# Side-chain swaps in a nanobody against a glutaredoxin domain-containing protein

Target, a glutaredoxin domain-containing protein: MLKLPIIKIYGANRCHKTQYYIHYFKSRNINFQFYDVEENEFYADELRNLYENRKLNFPTIVIGTKRLRNPKETEIGKELQKLTEK

Starting nanobody, numbered sequentially along the chain: EVQLQESGGGLVQAGGSLRLSCAASGSFLRDYMVGWYRQAPGKQREVVAVIAELGNTYYVDSVKGRFTISRDNAKNTVYLQMNSLKPEDTAVYYCNVSDDDDDDDDEWGKGTLVTVSS

In silico complex, binder last:
């Protein structure tokens, strides 16, 4: 049985890259959670704590244990392919 | 390092069409996820359409089926074809590749004005 890890998107609704990746996962029927870092300071602090410089690097996409800062679409595809185990 | 210039706006009657251009210099647009945004008077700037590096696209619901984003790598230009225009599409339209840090928007161009009359 194939399992996908929880996928998280930290970003902002105003950001075209964030909107694109929300669409990317929805169109592929891949479950994810979206955290708007501009509308919720808790998630903004969570994102800042992921990076030494505490900069809000969004979109940040978490796939399993991999944390991808402002990734290229090909990076996302590679990580998803690794997780299908086939 | 990449410099973008919007053009193609104008006055058009409802139901009409316009094609906006986002021409780039200083770098190649094929390496970027490019977004078209618009800002109507008294409103915040909002995403309209996106084209990713690999050519996949995204549109907000209010423009799906009417607007088409495309890229011509030979001309280093991204286009927004706008059909079946409505007065609510009236706005200044901007293109952008950079949107990954804080709320700083100093890197926006002048945009191109689209006015749709009834």
């Amino acid at each position: 049985m194939l399992k996908l890890p929880i996928i998280k998107i930290y970003g902002a609704n105003r950001c075209h890259k964030t909107q694109y990746y929300i669409h990317y996962f929805k169109s592929r029927n891949i479950n994810f959670q979206f955290y708007d870092v501009e509308e919720n300071e808790f998630y903004a602090d969570e994102l800042r704590n992921l990076y030494e410089n505490r900069k809000l690097n969004f979109p940040t996409i978490v796939i399993g244990t991999k944390r991808l800062r402002n990734p290229k679409e090909t990076e996302i595809g590679k990580e998803l392919q690794k997780l299908t185990e086939k | 390092e990449v410099q973008l210039q919007e053009s193609g706006g104008g006055l058009v009657q409802a139901g009409g069409s316009l094609r906006l251009s986002c021409a780039a210099s200083g770098s190649f647009l094929r390496d970027y996820m490019v977004g078209w945004y618009r800002q109507a008077p008294g409103k915040q700037r909002e995403v309209v359409a996106v084209i990713a590096e690999l050519g996949n696209t995204y549109y907000v619901d209010s423009v799906k089926g009417r607007f088409t984003i495309s890229r011509d790598n030979a001309k280093n230009t991204v286009y927004l074809q706008m059909n079946s225009l409505k007065p609510e599409d009236t706005a200044v339209y901007y293109c952008n590749v950079s949107d990954d840090d804080d709320d700083d928007d100093d890197e926006w161009g002048k945009g191109t004005l689209v006015t749709v009359s009834s």

All structures and binding outcomes here were computed, and none was measured.

## Round 1: Asp31Gly, Asn96Thr, Asp102Gly

Together, these swaps were predicted to weaken binding, so the starting design remained the running best. CDR1 position 31 kept its backbone hydrogen bond to target Lys72, and position 96 still grazed target His16. In CDR3, Gly102 lost the aspartate's faint contact with target Arg14 and Leu56. Such small changes do not readily explain the result.

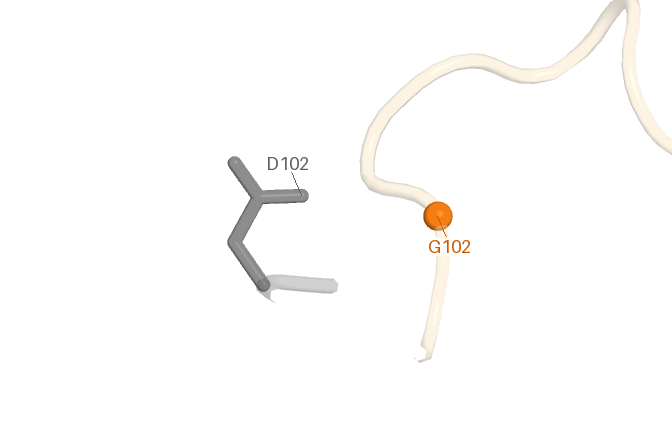
Asp102Gly, with no target residue near enough to draw; close-ups show old side chains in gray, new ones in orange and target residues in blue. Dashes in these pictures mark polar contacts in a single prediction; a bond that most other predictions lack is treated as absent in the text.

## Round 2: Val50Trp

Val50Trp was computed to be strongly unfavorable and was dropped. The CDR2 valine had rested against target His16 and Tyr20, whereas the variant had no reliable binding pose. An indole probably needs more room than those rings leave.

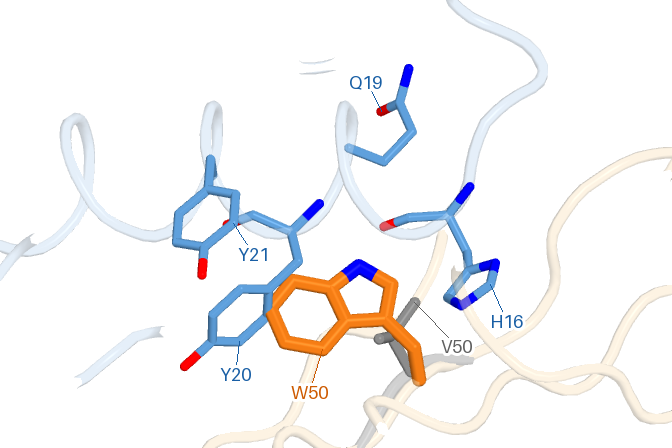
Val50Trp overlaid on the earlier pose, with target His16, Gln19, Tyr20 and Tyr21.

## Round 3: Met33Asn

Binding was predicted to weaken sharply with Met33Asn, which was discarded. The CDR1 methionine had lain against target His16, Lys17, Tyr20 and Tyr21, its backbone hydrogen-bonded to His16. No convincing complex emerged with asparagine, likely too short and polar to cover this largely aromatic patch.

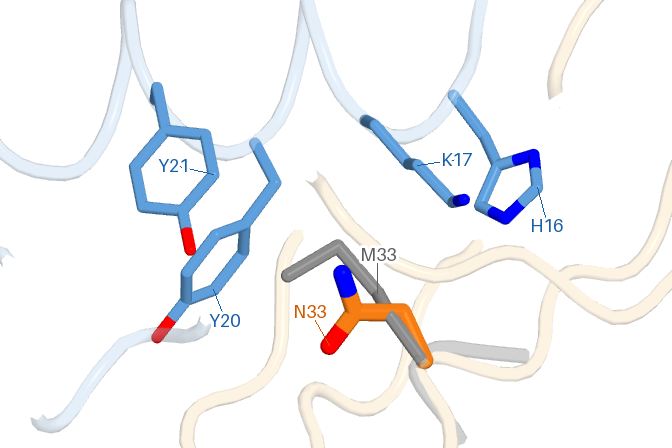
Met33Asn overlaid on the earlier pose, with target His16, Lys17, Tyr20 and Tyr21.

## Round 4: Gly35Val, Ser98Ala

This pair was computed to be highly unfavorable and was not kept. Gly35 in CDR1 and Ser98 in CDR3 had both only brushed target His16, yet the variant could not be placed with confidence. Valine may have crowded the histidine, though neither swap was tested alone.

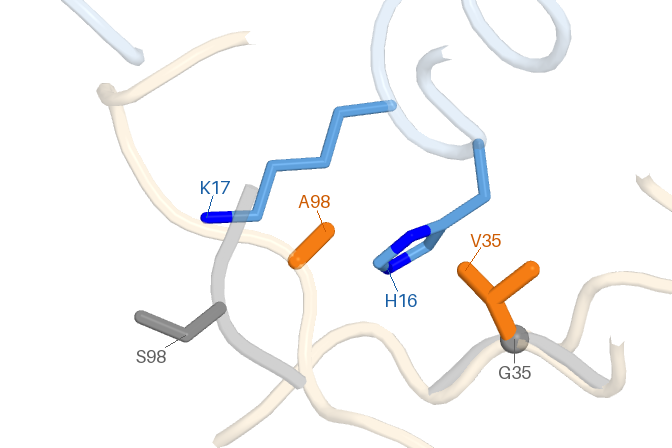
Gly35Val and Ser98Ala overlaid on the earlier pose, with target His16 and Lys17.

## Round 5: Asn96Gly, Val97Ile, Asp103Glu

These CDR3 swaps were predicted to weaken binding and were set aside. Positions 96 and 97 stayed at the edge of target His16, while 97 lost its light touch on Lys17. Glu103 just reached target Leu56 and Phe58, and binder Asp99 gained a backbone hydrogen bond to target Asn70. The contacts offer no clear cause.

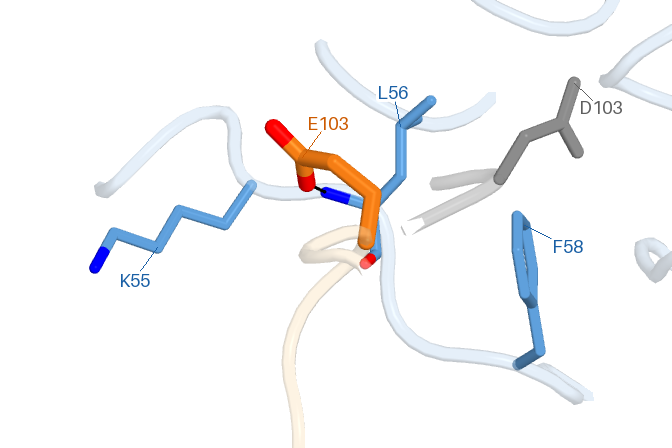
Asp103Glu with target Lys55, Leu56 and Phe58.

## Round 6: Asp99Gln

Predicted binding was essentially unchanged by Asp99Gln, so the running best stood. The CDR3 aspartate had skimmed target Phe58; glutamine instead hydrogen-bonded to target Arg14 and leaned on Cys15. Extra contacts in this loop did not automatically help.

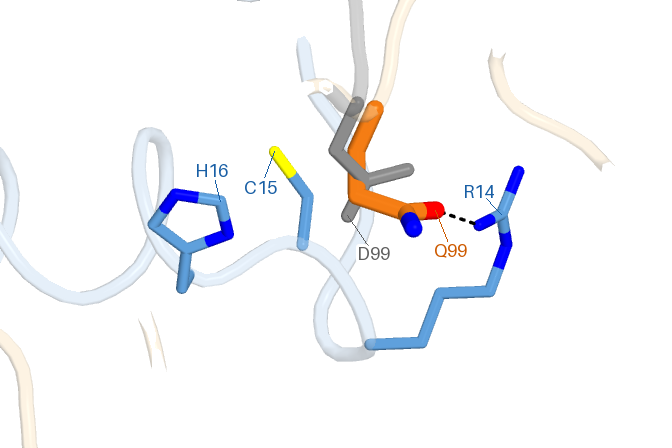
Asp99Gln with target Arg14, Cys15 and His16.

## Round 7: Asp31Pro, Tyr58Trp, Asp100Asn

The combination was computed to be roughly neutral and was not adopted. Pro31 preserved the backbone hydrogen bond to target Lys72. In CDR2, Trp58 covered target Gln19 and His23 as tyrosine had, but without the hydrogen bond to Gln19. Asn100 gave up a backbone pairing with target Phe58 and only grazed Asn70. Either the lost bonds mattered little or other changes offset them.

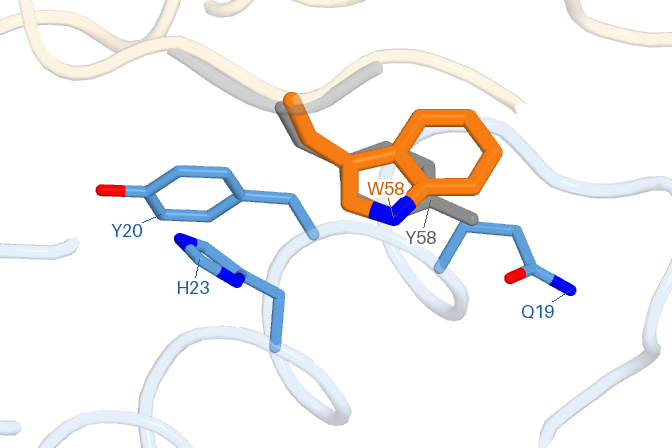
Tyr58Trp with target Gln19, Tyr20 and His23.

## Round 8: Val34His

Val34His was predicted to weaken binding and went no further. Both residues made only glancing contact with target His16, and framework Tyr37 even gained a hydrogen bond to the backbone of target Arg14. The interface does not explain the loss. This CDR1 position usually faces a nanobody's core, which histidine may fit poorly.

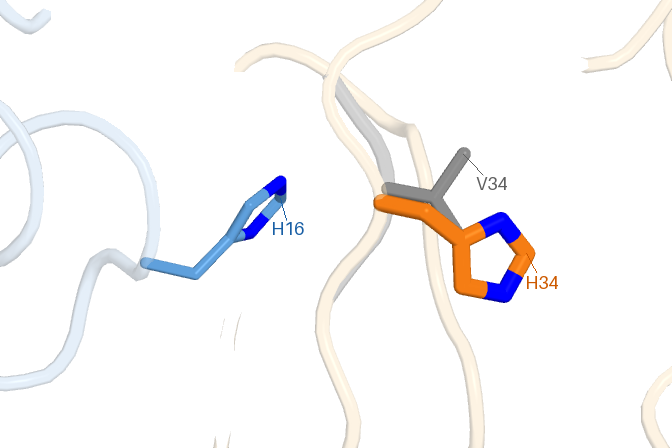
Val34His with target His16.

## Round 9: Gly35Tyr, Ala52Val, Asp103Glu

A large weakening of binding was predicted for this set, and it was dropped. Gly35 had bordered target His16, CDR2 Ala52 had sat against target Tyr20, and Asp103 had lacked a steady partner. The variant found no dependable pose. Added bulk at 35 or 52 is a plausible cause, but the effects cannot be separated.

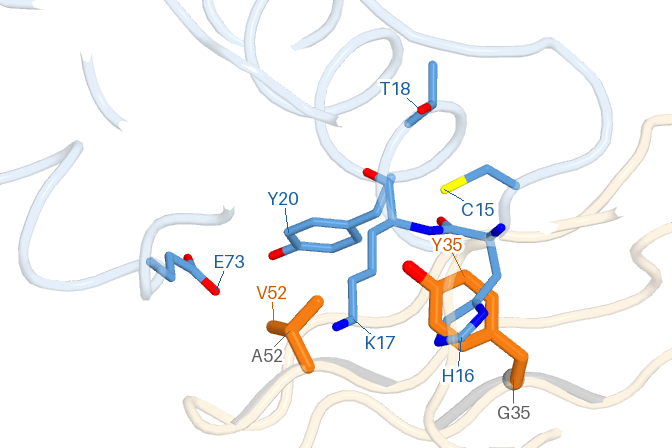
Gly35Tyr and Ala52Val overlaid on the earlier pose, with target residues including His16, Lys17, Tyr20 and Glu73.

## Round 10: Val34Pro, Asp99Glu, Asp102Glu

These swaps left predicted binding about the same and were not carried forward. Pro34 still brushed target His16, and Glu99 grazed Lys17 instead of Phe58. The longer Glu102 formed a salt bridge with target Arg48, and both packed against and paired backbones with target Leu56. Binder Tyr58 picked up target Tyr20, but Met33 slipped off His16, perhaps offsetting the gains.

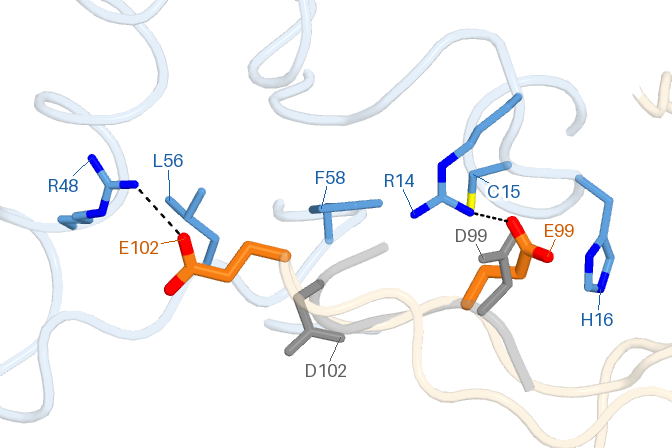
Asp99Glu and Asp102Glu with target residues including Arg14, Arg48, Leu56 and Phe58.

## Round 11: Ala52Met

Ala52Met was computed to be very unfavorable and was discarded. Alanine's methyl group had fitted against target Tyr20, while methionine gave no trustworthy pose. Although methionine often suits aromatic neighbors, this space was probably too shallow.

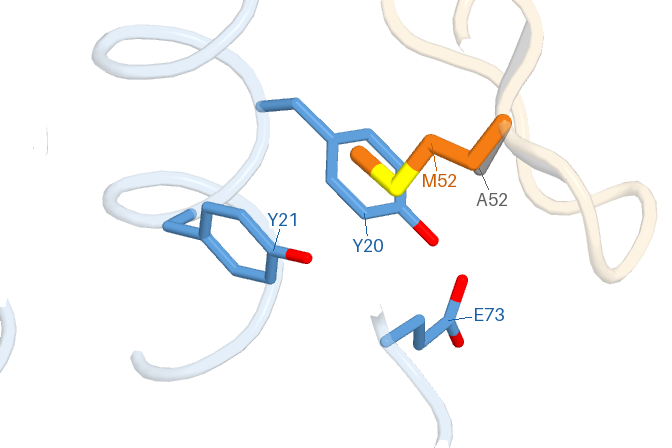
Ala52Met overlaid on the earlier pose, with target Tyr20, Tyr21 and Glu73.

## Round 12: Asp101Leu

Asp101Leu was predicted to strengthen binding and became the running best. The aspartate had hovered near target Arg14 and the loop from Lys55 to Phe58, whereas leucine settled against Phe58. A hydrophobic side chain likely suits that ring better than a carboxylate, which is costly to strip of water.

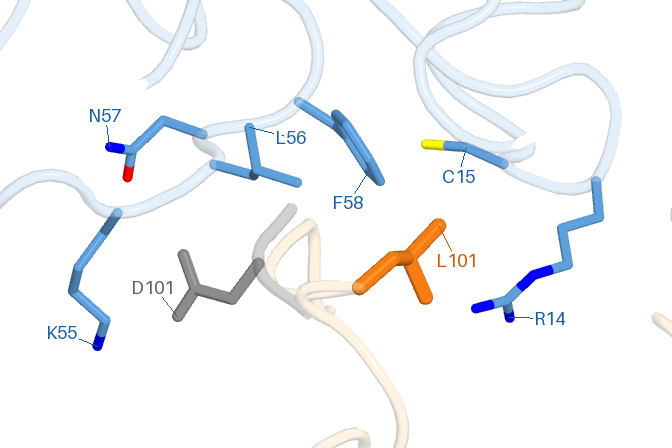
Asp101Leu with target Arg14, Lys55, Leu56, Asn57 and Phe58.

## Round 13: Ala52Gln

With Ala52Gln, binding was predicted to weaken greatly, and the running best stayed. Alanine's fit against target Tyr20 gave way to an uncertain pose. A polar side chain of about methionine's length fared similarly, suggesting that size was the obstacle.

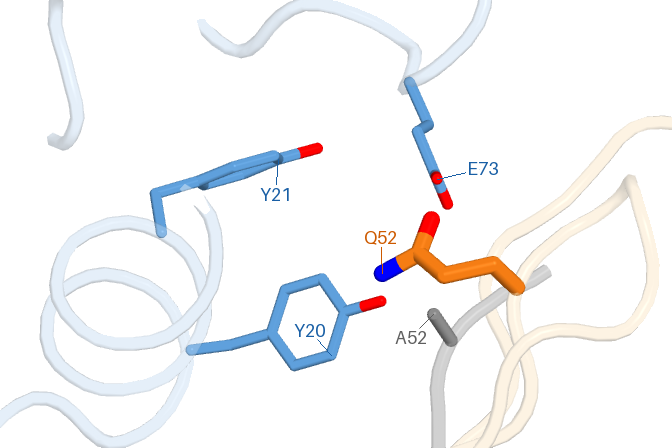
Ala52Gln with target Tyr20, Tyr21 and Glu73.

## Round 14: Ala52Ser, Ser98Lys

The pair was computed to be favorable and joined Leu101 in the running best. Ser52 kept the contact with target Tyr20 and added a hydrogen bond to Glu73, a sensible use of a small hydroxyl beside a carboxylate. Lys98 only skimmed target His16 and Lys17. Elsewhere, Leu101 gained target Ala12 and Met33 lost its packing on His16. Neither swap can take sole credit.

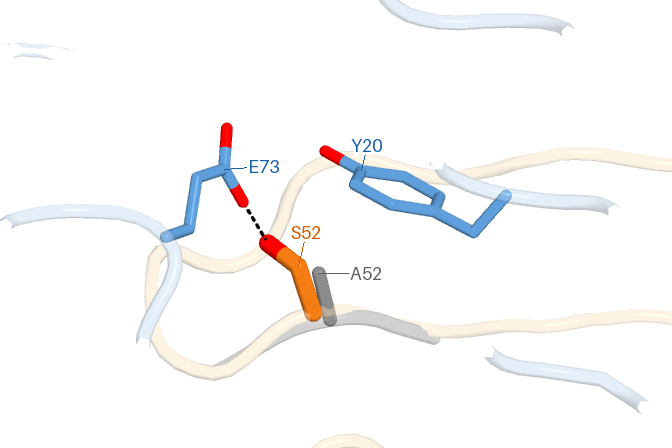
Ala52Ser with target Tyr20 and Glu73.

## Round 15: Ser52His, Val97His, Asp100Trp

These swaps were predicted to weaken binding severely and were not retained. Ser52 had engaged target Tyr20 and Glu73, Val97 had made a backbone hydrogen bond to target Lys17, and Asp100 had brushed Cys15 and Phe58. No credible pose remained. Histidine at 52 fits the pattern of crowding, though the other swaps may have contributed.

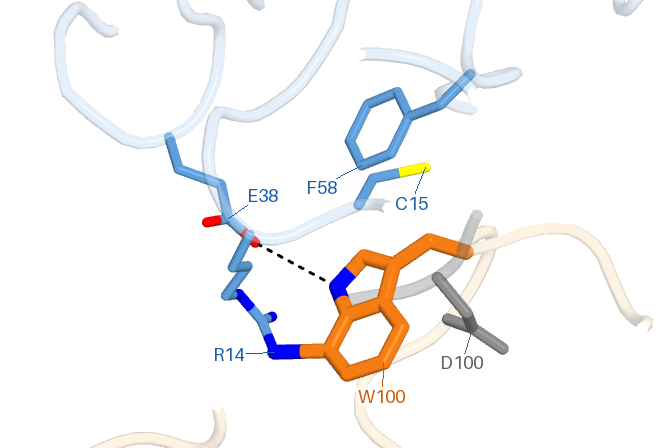
Asp100Trp with target Arg14, Cys15, Glu38 and Phe58.

## Round 16: Gly35Ser, Ser52Gly, Thr57Ser

This set was computed to be strongly unfavorable, leaving the running best in place. Gly35 had bordered target His16, and CDR2 Thr57 had lightly touched Tyr20 and His23. Glycine at 52 removed the side chain that met target Tyr20 and Glu73, and the variant had no reliable pose. That loss or crowding at 35 could be responsible.

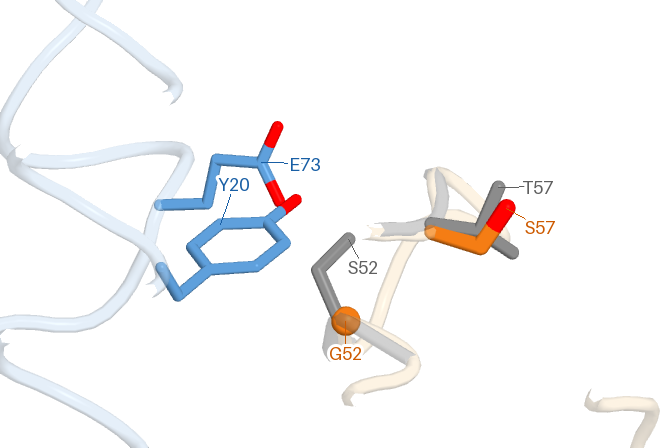
Ser52Gly and Thr57Ser with target Tyr20 and Glu73.

## Round 17: Leu101Asp

Reverting with Leu101Asp was predicted to weaken binding, so leucine stayed. It had nestled against target Ala12, Glu38 and Phe58, with a backbone hydrogen bond to Arg14; aspartate merely grazed Leu56. Binder Tyr37, Val47 and Asp99 lost target Cys15, and Lys98 came near the like-charged target Arg14. Met33 regained His16 and Asp31 its bond to Lys72, apparently without compensating. The reversal supported round 12.

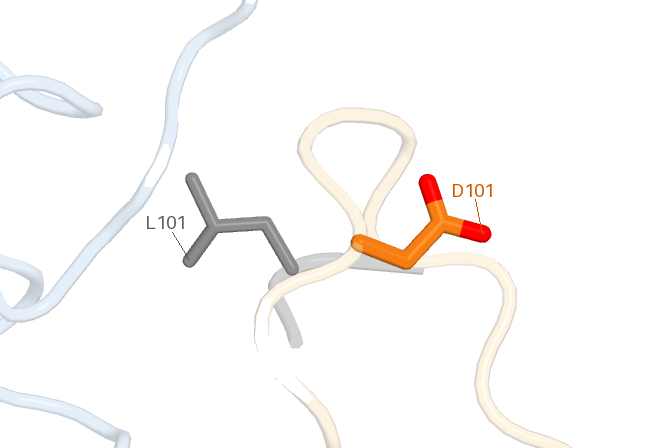
Leu101Asp, with no target residue near enough to draw.

## Round 18: Asp99Thr, Asp100Asn, Asp103Gly

Binding was predicted to strengthen with these swaps, which entered the running best. Asp99 had packed against target Cys15, Lys17, Phe58 and Pro59 and hydrogen-bonded along His16 to Thr18, Asp100 had made faint contacts, and Asp103 had formed a salt bridge with target Arg14. Afterward, Thr99 and Asn100 had no steady partners, and Gly103 only brushed target Leu56 and Phe58.

Binder Lys98, however, gained packing on target Lys17 and a hydrogen bond to the Phe58 backbone. Met33 recovered His16, while Tyr37 and Val47 lost Cys15, and Val47 also left Gln19. Removing crowded negative charges may have let CDR3 settle differently, but no swap was isolated.

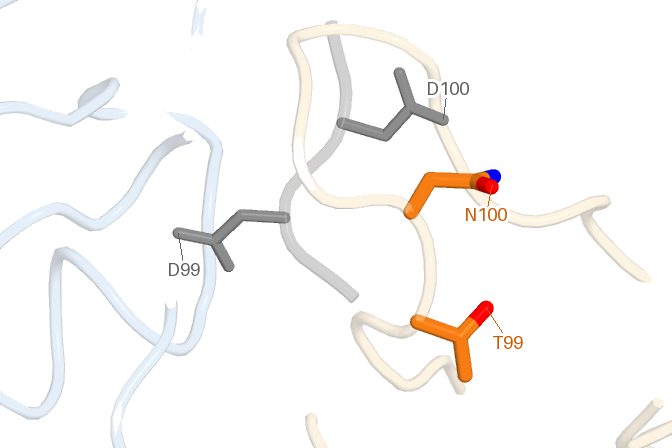
Asp99Thr and Asp100Asn, with no target residue near enough to draw.

## What the predictions favor

The overall best design carried Ala52Ser, Ser98Lys, Asp99Thr, Asp100Asn, Asp101Leu and Asp103Gly. It had a confidently modelled interface and was predicted to bind far more strongly than the start.

Final sequence: EVQLQESGGGLVQAGGSLRLSCAASGSFLRDYMVGWYRQAPGKQREVVAVISELGNTYYVDSVKGRFTISRDNAKNTVYLQMNSLKPEDTAVYYCNVKTNLDGDDDEWGKGTLVTVSS

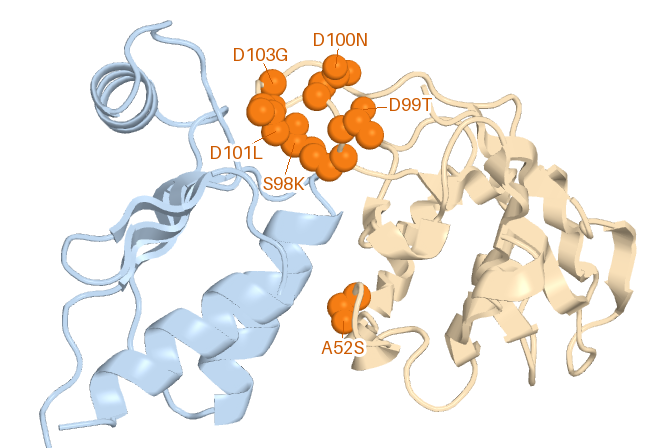
The final complex, with the target pale blue, the binder pale orange and side chains that differ from the start as orange spheres.

The predictions favor a close fit around target His16 and Tyr20. Binder Met33 and Val50 supplied hydrophobic contact with both, while framework Tyr37 and Val47 flanked His16, the tyrosine adding hydrogen bonds. Position 52 suited a small side chain, with serine joining binder Asn56 in hydrogen-bonding to target Glu73. At the edges, binder Leu54 met target Glu73 and Thr74, and an aromatic residue at 58 covered His23.

In CDR3, the predictions favor fewer aspartates and leucine over aspartate at 101. That leucine ended up against target Arg69 and Asn70, so its benefit may not depend on one partner. Lys98 finished against target Cys15, Lys17, Phe58 and Pro59, and a remaining binder acid, Asp105, paired with target Arg14.

The predictions argue against tryptophan at 50, a short polar residue at 33, long side chains at 52 and histidine at 34. Gly35 is also best left alone, since every variant replacing it was computed to be highly unfavorable, although each carried other swaps.